Fitting a minibinder to a DUF4810 protein

The surface covered by the binder was mostly helical, with aromatic and aliphatic side chains set among charged and polar ones. It belonged to a DUF4810 domain-containing protein from Aliiglaciecola litoralis, and the binder was a miniprotein of 66 residues.

Target sequence: MYYWGNYSSTLYHYKKNLTDEKLAEHKKSLLEIITKSNELELNTPPGVYAELGYIYYNAGDFIKAEEYISLEAKTYPESQYFMNQILLKINENK

Starting binder: QISPSVQSKAFLVEMFIDMAGEHFGEKEEKLVEELRESVEDAVEKNDLEGLREVLNRLLSVVYENQ

In silico complex, binder last:
């Protein structure tokens, strides 16, 4: 149903050691999930776009943050109210 | 073993607390701490439904502060 790749491993290592290096490894894992899901003709798993949006938000890239949060809302319409609240926060910090 | 779906949902809840919670007062902070504990409990039990309940409670808190 979903391709999760190394999600659990990179999340564990990031939460265990909150460094820029471990964050970059988790971000790379999220991007690989998107690429591989497209190749397998699967939807990107729930939450993956949102996590990328949050990573970009914390890095100050509000354009990419908005793009990924919007993709989450589009891909999973049941999350739209939640994602819209996050979009309001992203726009407040522009 | 904790499923990636549960881990991802839990991360979403924590992300929302972080982004939305900066304006919470002392009363709301106590409720949010209880919700964080509920997130940890749901993750430990691999309980996706429990995480949905926590998210719904958190959204109602945000709605009440608008």
């Amino acid at each position: 149903m979903y391709y999760w790749g190394n999600y659990s491993s990179t999340l564990y290592h990031y939460k265990k050691n909150l460094t820029d290096e471990k964050l970059a490894e988790h971000k790379k894992s999220l991007l690989e999930i998107i690429t591989k899901s497209n190749e397998l003709e699967l939807n990107t798993p729930p939450g993956v776009y949102a996590e990328l949006g949050y990573i970009y938000y914390n890095a100050g890239d509000f354009i990419k943050a908005e793009e990924y949060i919007s993709l989450e809302a589009k891909t999973y319409p049941e999350s739209q109210y939640f994602m819209n609240q996050i979009l309001l926060k992203i726009n407040e910090n522009k | 073993q904790i499923s990636p779906s549960v881990q991802s949902k839990a991360f979403l809840v924590e992300m929302f607390i972080d982004m939305a919670g900066e304006h919470f007062g002392e009363k709301e902070e106590k409720l949010v701490e209880e919700l964080r504990e509920s997130v940890e409990d749901a993750v430990e039990k691999n309980d996706l439904e429990g995480l949905r309940e926590v998210l719904n409670r958190l959204l109602s808190v945000v709605y009440e502060n608008q």

The binder's first helix ran from target W4 and Y7, across the loop at P46 and G47, to Y54, I86 and K89. Its third helix covered target Y81 and F82. All structures and binding effects were computed, with none measured in the laboratory. Each round made one or more swaps in the parent, the best binder up to that point.

1. S8D+F11K+V62Y against the parent gave a large advantage in predicted binding to the parent. Binder S8 had nestled against target W4 and Y7 and hydrogen-bonded to the P46 backbone, while binder F11 lay on target E51 and Y54, and binder V62 grazed target Q85. The variant could not be placed reliably, leaving its contacts unknown.

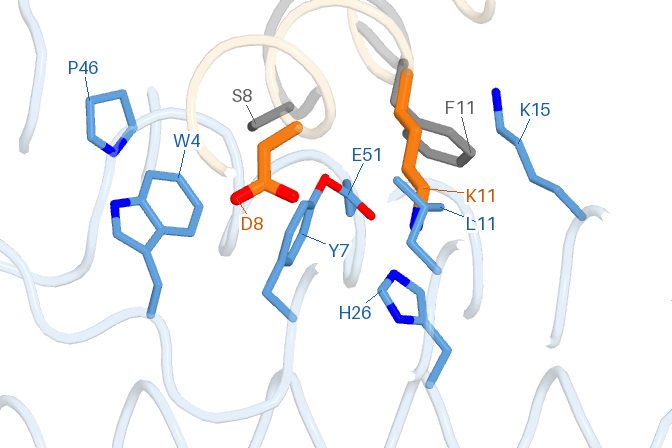
S8D and F11K are overlaid on the parent's pose near target W4, Y7, P46 and E51, with old side chains gray, new ones orange and target residues blue. These views use one predicted model apiece and draw its polar contacts as dashes; the text goes by what most predictions agree on, which may be fewer bonds.

2. With L59I in the binder, affinity was expected to hold about steady. Isoleucine covered target Y81 and F82 as leucine had, suggesting that these rings accepted either aliphatic shape. The parent kept its leucine.

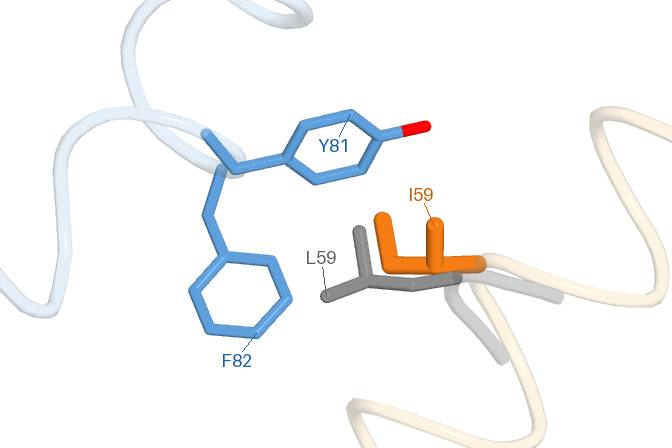
L59I is shown beside target Y81 and F82.

3. The S8D variant showed far poorer predicted binding. This swap alone left the binder without a dependable pose. Aspartate is larger than serine, is charged and lacks its hydroxyl donor, so it probably fitted badly against target W4, Y7 and the P46 backbone.

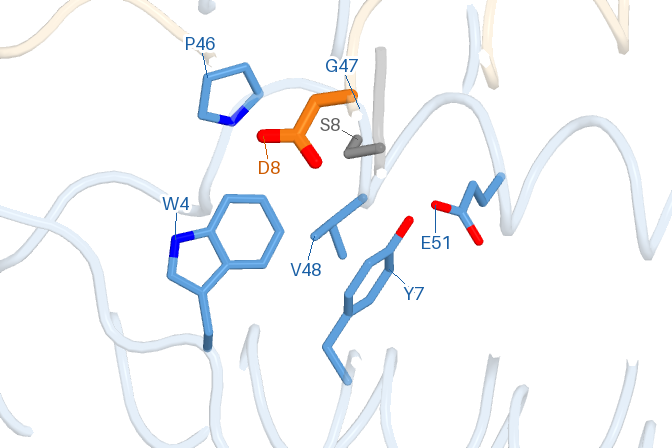
S8D is shown among target W4, Y7, P46 and E51.

4. E64K against the parent was roughly a tie in modelled binding. Neither side chain at this third-helix position made lasting contact with the target, which probably explained why reversing the charge mattered so little. Binder Y63 picked up a contact with target Q85, but the swap was not kept.

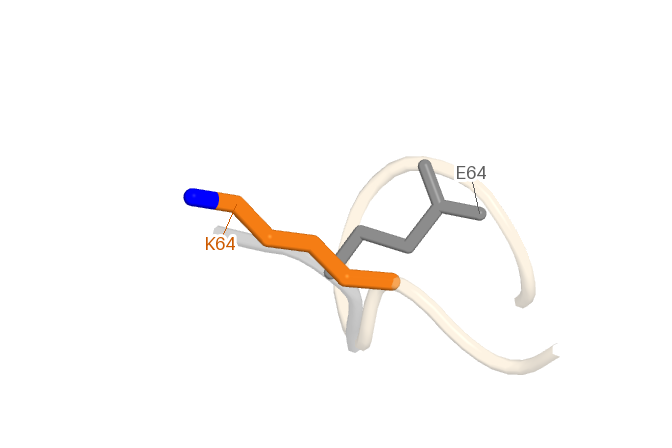
E64K is shown with no target residue close enough to draw.

5. With S8H+V13L+M19F, affinity was predicted to fall. Binder V13 had made no stable contact, whereas M19 had rested among target Y54, Y57, I86 and K89. No trustworthy pose emerged. Rings in place of the small serine or the flexible methionine may have crowded the interface, but their effects could not be separated.

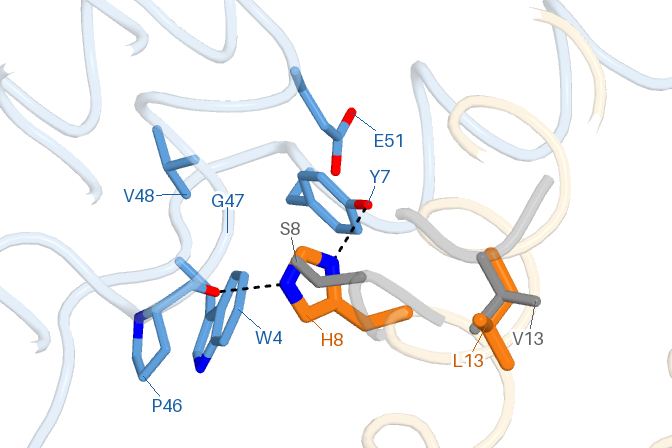
S8H and V13L are shown with target W4, Y7, P46 and E51.

6. The P4V+S8N+A20V variant showed poorer computed binding. Binder P4 had leaned on target W4, while binder A20 had no regular partner, and the new placement was uncertain. Every variant lacking binder S8 had now lost its defined pose, which suggested a need for a small hydroxyl side chain beside the target loop.

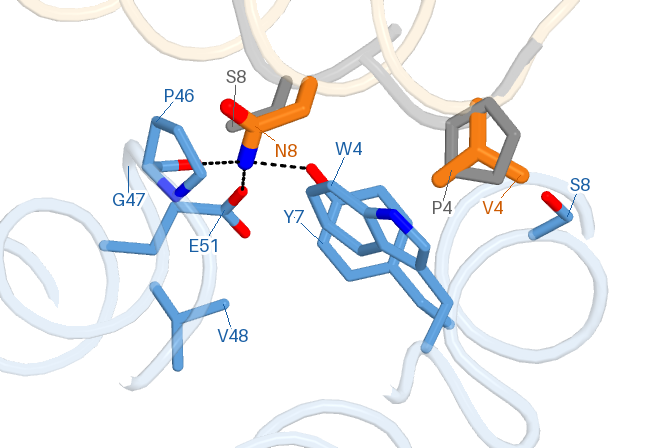
S8N and P4V are shown near target W4, Y7 and P46.

7. L55K against the parent gave the predicted advantage to the variant, which became the new parent. Lysine lay against target F82 as leucine had, plausibly using its methylene groups while its amine stayed in water. Binder L59 gained target Q85, but binder F11 and D18 lost target Y54, and binder E22 lost its salt bridge to target K89. These contacts did not readily explain the gain.

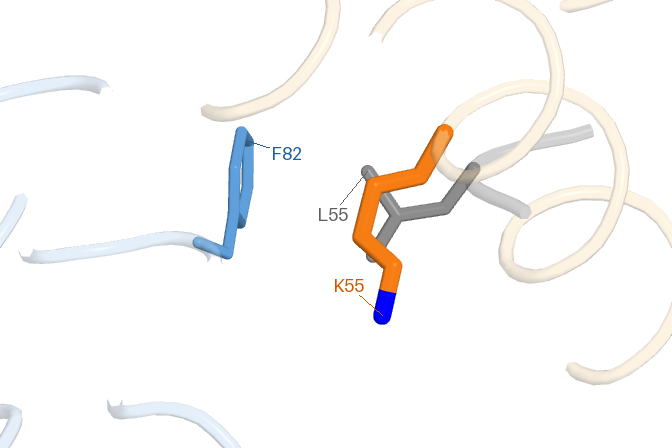
L55K is shown beside target F82.

8. With K55Q, affinity was expected to rise again, and glutamine was carried forward. It too rested on target F82. As leucine, lysine and glutamine all reached that ring, their order may have reflected a partly exposed site that suited a polar tip, preferably an uncharged one.

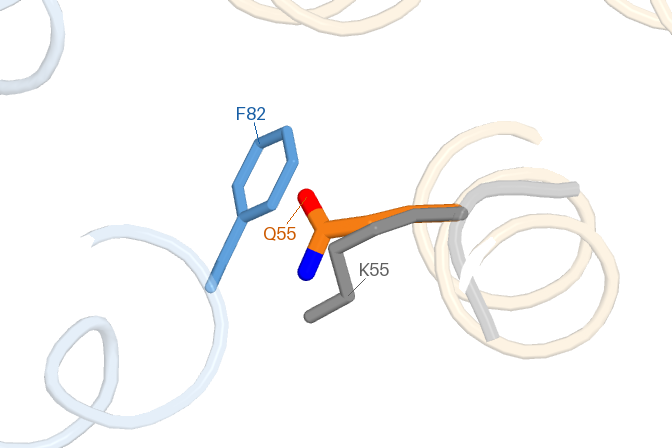
K55Q is shown beside target F82.

9. The A20Y variant showed poorer predicted binding. In the current parent, binder A20 touched target K89. Tyrosine kept that contact and added target Q85, including a hydrogen bond to its backbone, but binder F11, L12 and F16 lost target Y14, E51 and K89, respectively. The bulky ring may have shifted the helix at a cost that new polar bonds did not repay.

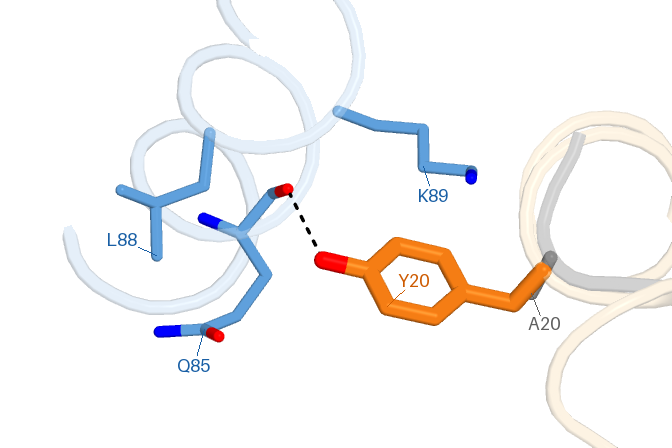
A20Y is shown with target Q85, L88 and K89.

10. Q7V+F11Q+E14K against the parent went heavily to the parent in computed binding. Valine traded binder Q7's hydrogen bond with target S8 for contact with target Y7 and L11. Binder Q11 no longer reached target Y14 and Y54 as phenylalanine had. E14K turned a salt bridge with target K15 into a meeting of positive charges. Any of these could have contributed.

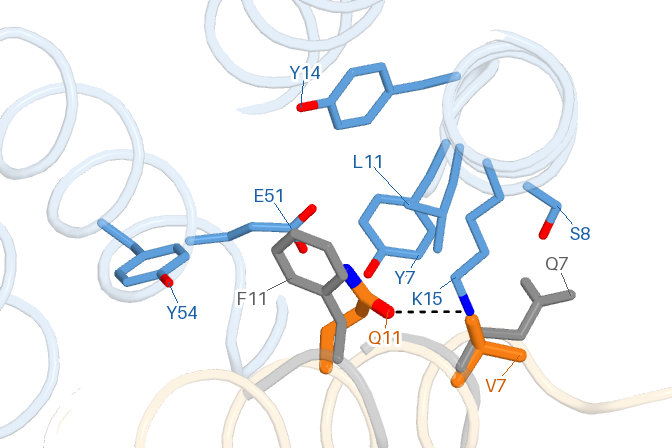
F11Q and Q7V are shown with target S8, L11, Y14, E51 and Y54.

11. With F16L, affinity was predicted to fall sharply. Phenylalanine had spanned target F82, Q85, I86 and K89, whereas leucine reached only F82. Since this swap stood alone and preserved hydrophobic character, the breadth of the ring appeared to be what mattered.

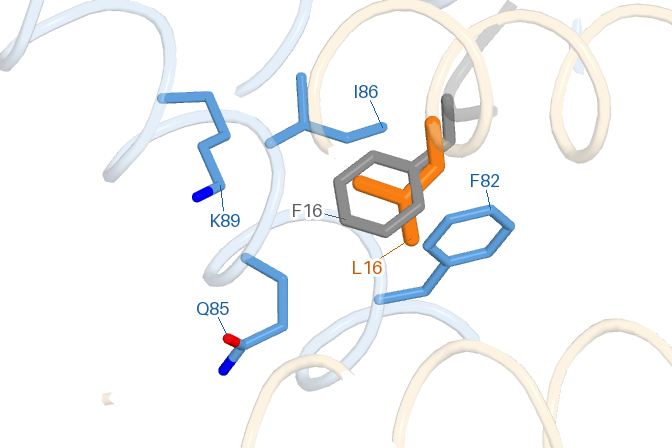
F16L is shown with target F82, Q85, I86 and K89.

12. The V13T+E14Y+D18K variant showed much poorer modelled binding. Threonine lost valine's faint contact with target F82, and binder position 18 only brushed target Y54 before and after. Tyrosine gave up binder E14's salt bridge to target K15 and found no replacement. That loss was a plausible contributor, though it was not tested alone.

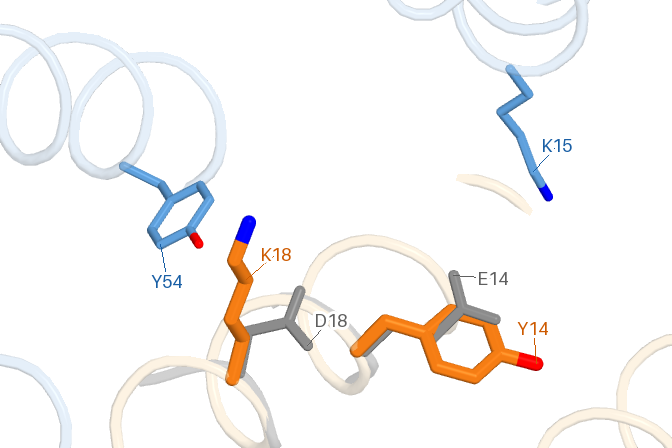
D18K and E14Y are shown with target K15 and Y54.

13. L12F+E22T+H23S against the parent left the parent far ahead in predicted binding. Binder L12 had fitted over target G47, A50 and E51, but phenylalanine lay on target F82 and M83 instead, perhaps too large for the original seat. Binder T22 gained a hydrogen bond to target K89, while H23S removed one to target N93.

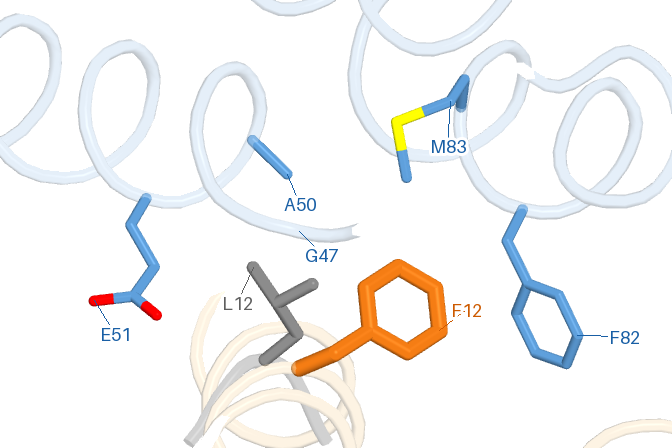
L12F is shown among target G47, A50, E51, F82 and M83.

14. With S5E+M19F+Q66T, affinity was expected to drop steeply. Glutamate turned a glancing contact with target W4 into packing and a hydrogen bond. Phenylalanine kept most of methionine's partners but lost target I90 and a backbone hydrogen bond to target N93, and threonine lost binder Q66's bond to target Q85. A rigid ring may have followed this surface less well than methionine, although M19F never appeared by itself.

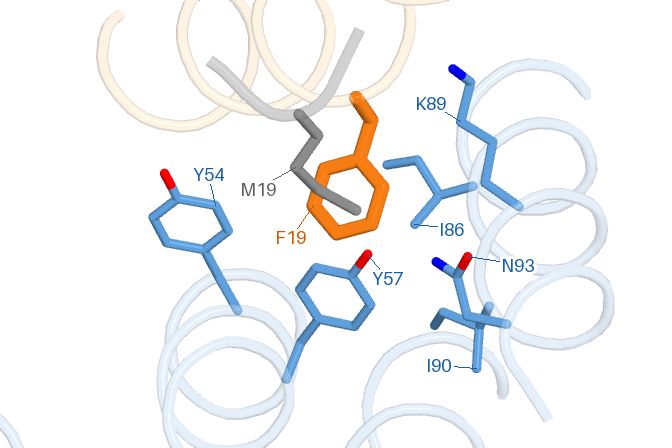
M19F is shown with target Y54, Y57, I86, K89, I90 and N93.

15. The F11E variant showed weaker predicted binding. Glutamate stayed against target L11 and E51 and formed a salt bridge with target K15, but surrendered the ring's contacts with target Y14 and Y54. In this parent, the new ion pair apparently did not make up for the lost aromatic packing.

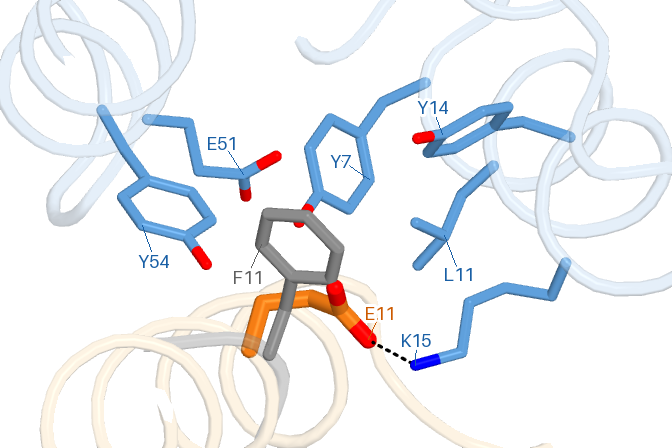
F11E is shown with target L11, Y14, K15, E51 and Y54.

16. M15I+Q55M+L59F against the parent gave the parent a wide computed advantage. Binder M15 had bridged target Y54 and I86, while the shorter, branched isoleucine met only Y54. Both third-helix swaps kept their partners around target F82, yet binder L12 lost target G47 and E51. Reduced reach in one helix or added bulk in the other may have changed the fit.

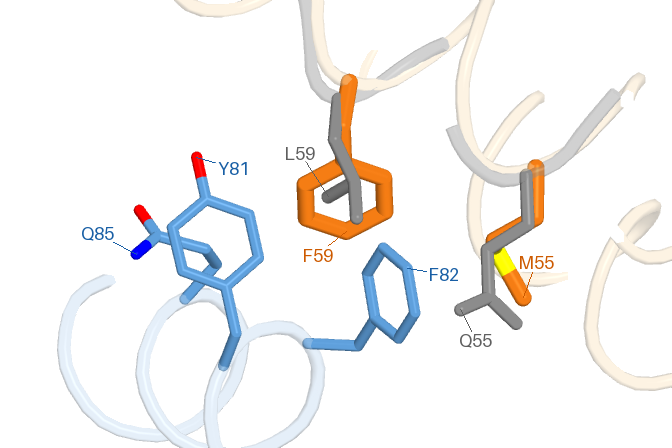
L59F and Q55M are shown with target Y81, F82 and Q85.

17. With L12I+E14D+A20L, affinity was predicted to decline. Isoleucine retained leucine's partners and added target F82, and binder L20 touched target K89 as alanine had. Aspartate, one methylene shorter than glutamate, lost the salt bridge to target K15, suggesting that this pairing depended on length as well as charge. No one swap could be assigned the decline.

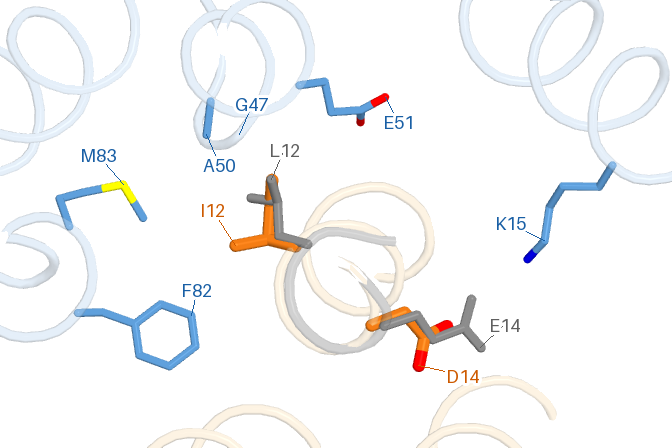
L12I and E14D are shown with target K15, G47, A50, E51 and F82.

18. The L12R+F16W+E22Y variant showed far weaker modelled binding. Arginine lost leucine's contact with target E51 and lay over the uncharged P46, G47 and A50, probably a poor setting for a charge. Tryptophan held target F82 and I86 but lost Q85 and K89. Binder Y22 hydrogen-bonded to target Q85, where glutamate had only skimmed target N93, but this did not rescue the combination.

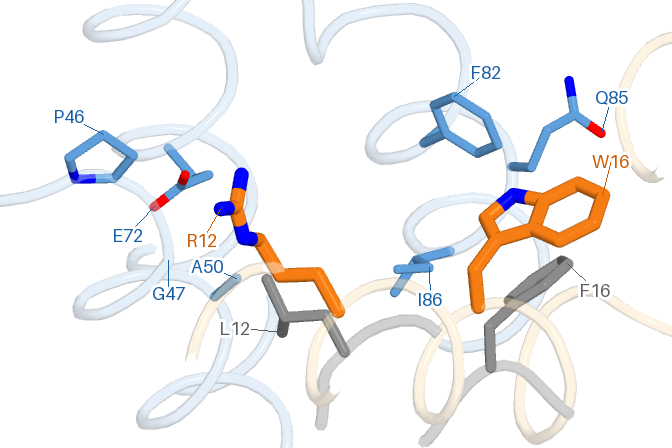
L12R and F16W are shown with target P46, G47, A50, F82 and I86.

19. Q7L+F11E+H23D against the parent gave the predicted advantage to the variant, and all three swaps were kept. Leucine exchanged a hydrogen bond with target S8 for packing across target S8 and L11. Binder E11 paired with target K15, and binder D23 replaced histidine's bond to target N93 with a salt bridge to target K89, although these acids sat near target E51 and E92, respectively. Since F11E alone had been unfavorable, one or both companions apparently offset its cost or changed its setting.

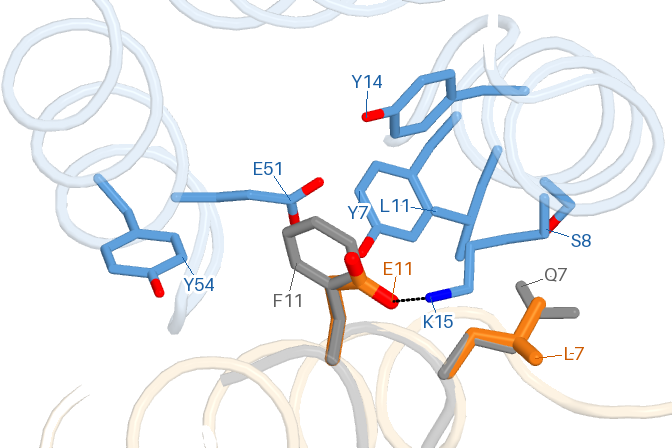
F11E and Q7L are shown with target S8, L11, K15 and E51.

The best design overall carried Q7L+F11E+H23D+L55Q. It was predicted to bind far better than the starting binder, with a confidently modelled interface.

Final binder: QISPSVLSKAELVEMFIDMAGEDFGEKEEKLVEELRESVEDAVEKNDLEGLREVQNRLLSVVYENQ

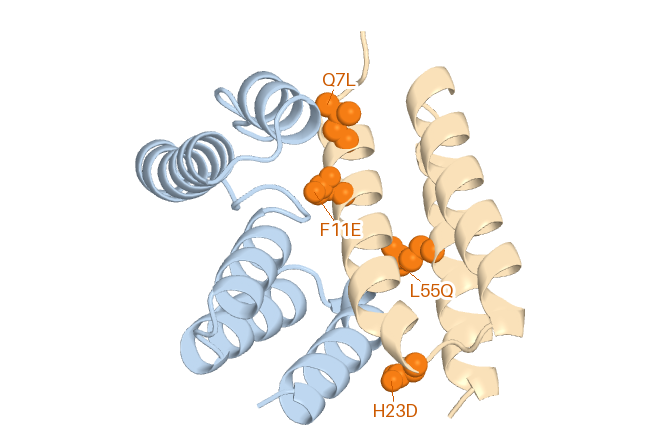
The final complex is shown with the target pale blue, the binder pale orange and the side chains that differ from the start as orange spheres.

The predictions favored a first helix with a small serine at binder position 8, against target W4, Y7 and P46, and a phenylalanine at 16, across target F82, Q85 and I86. Single swaps supported both. Combined swaps suggested, less firmly, keeping binder L12 over target G47 and A50, and flexible methionines at 15 and 19 around target Y54. On the third helix, they favored neutral, polar glutamine at 55 and accepted leucine or isoleucine at 59, both positions facing target F82.

Around that core, the predictions favored binder L7, E11 and D23 as a set, with the leucine on target L11 and the acids facing target K15 and K89. Every variant that replaced binder E14 fared worse, though always alongside other swaps. The choices to avoid in the binder were a larger or charged residue at 8, leucine at 16, bulk at 20, and glutamate at 11 on its own.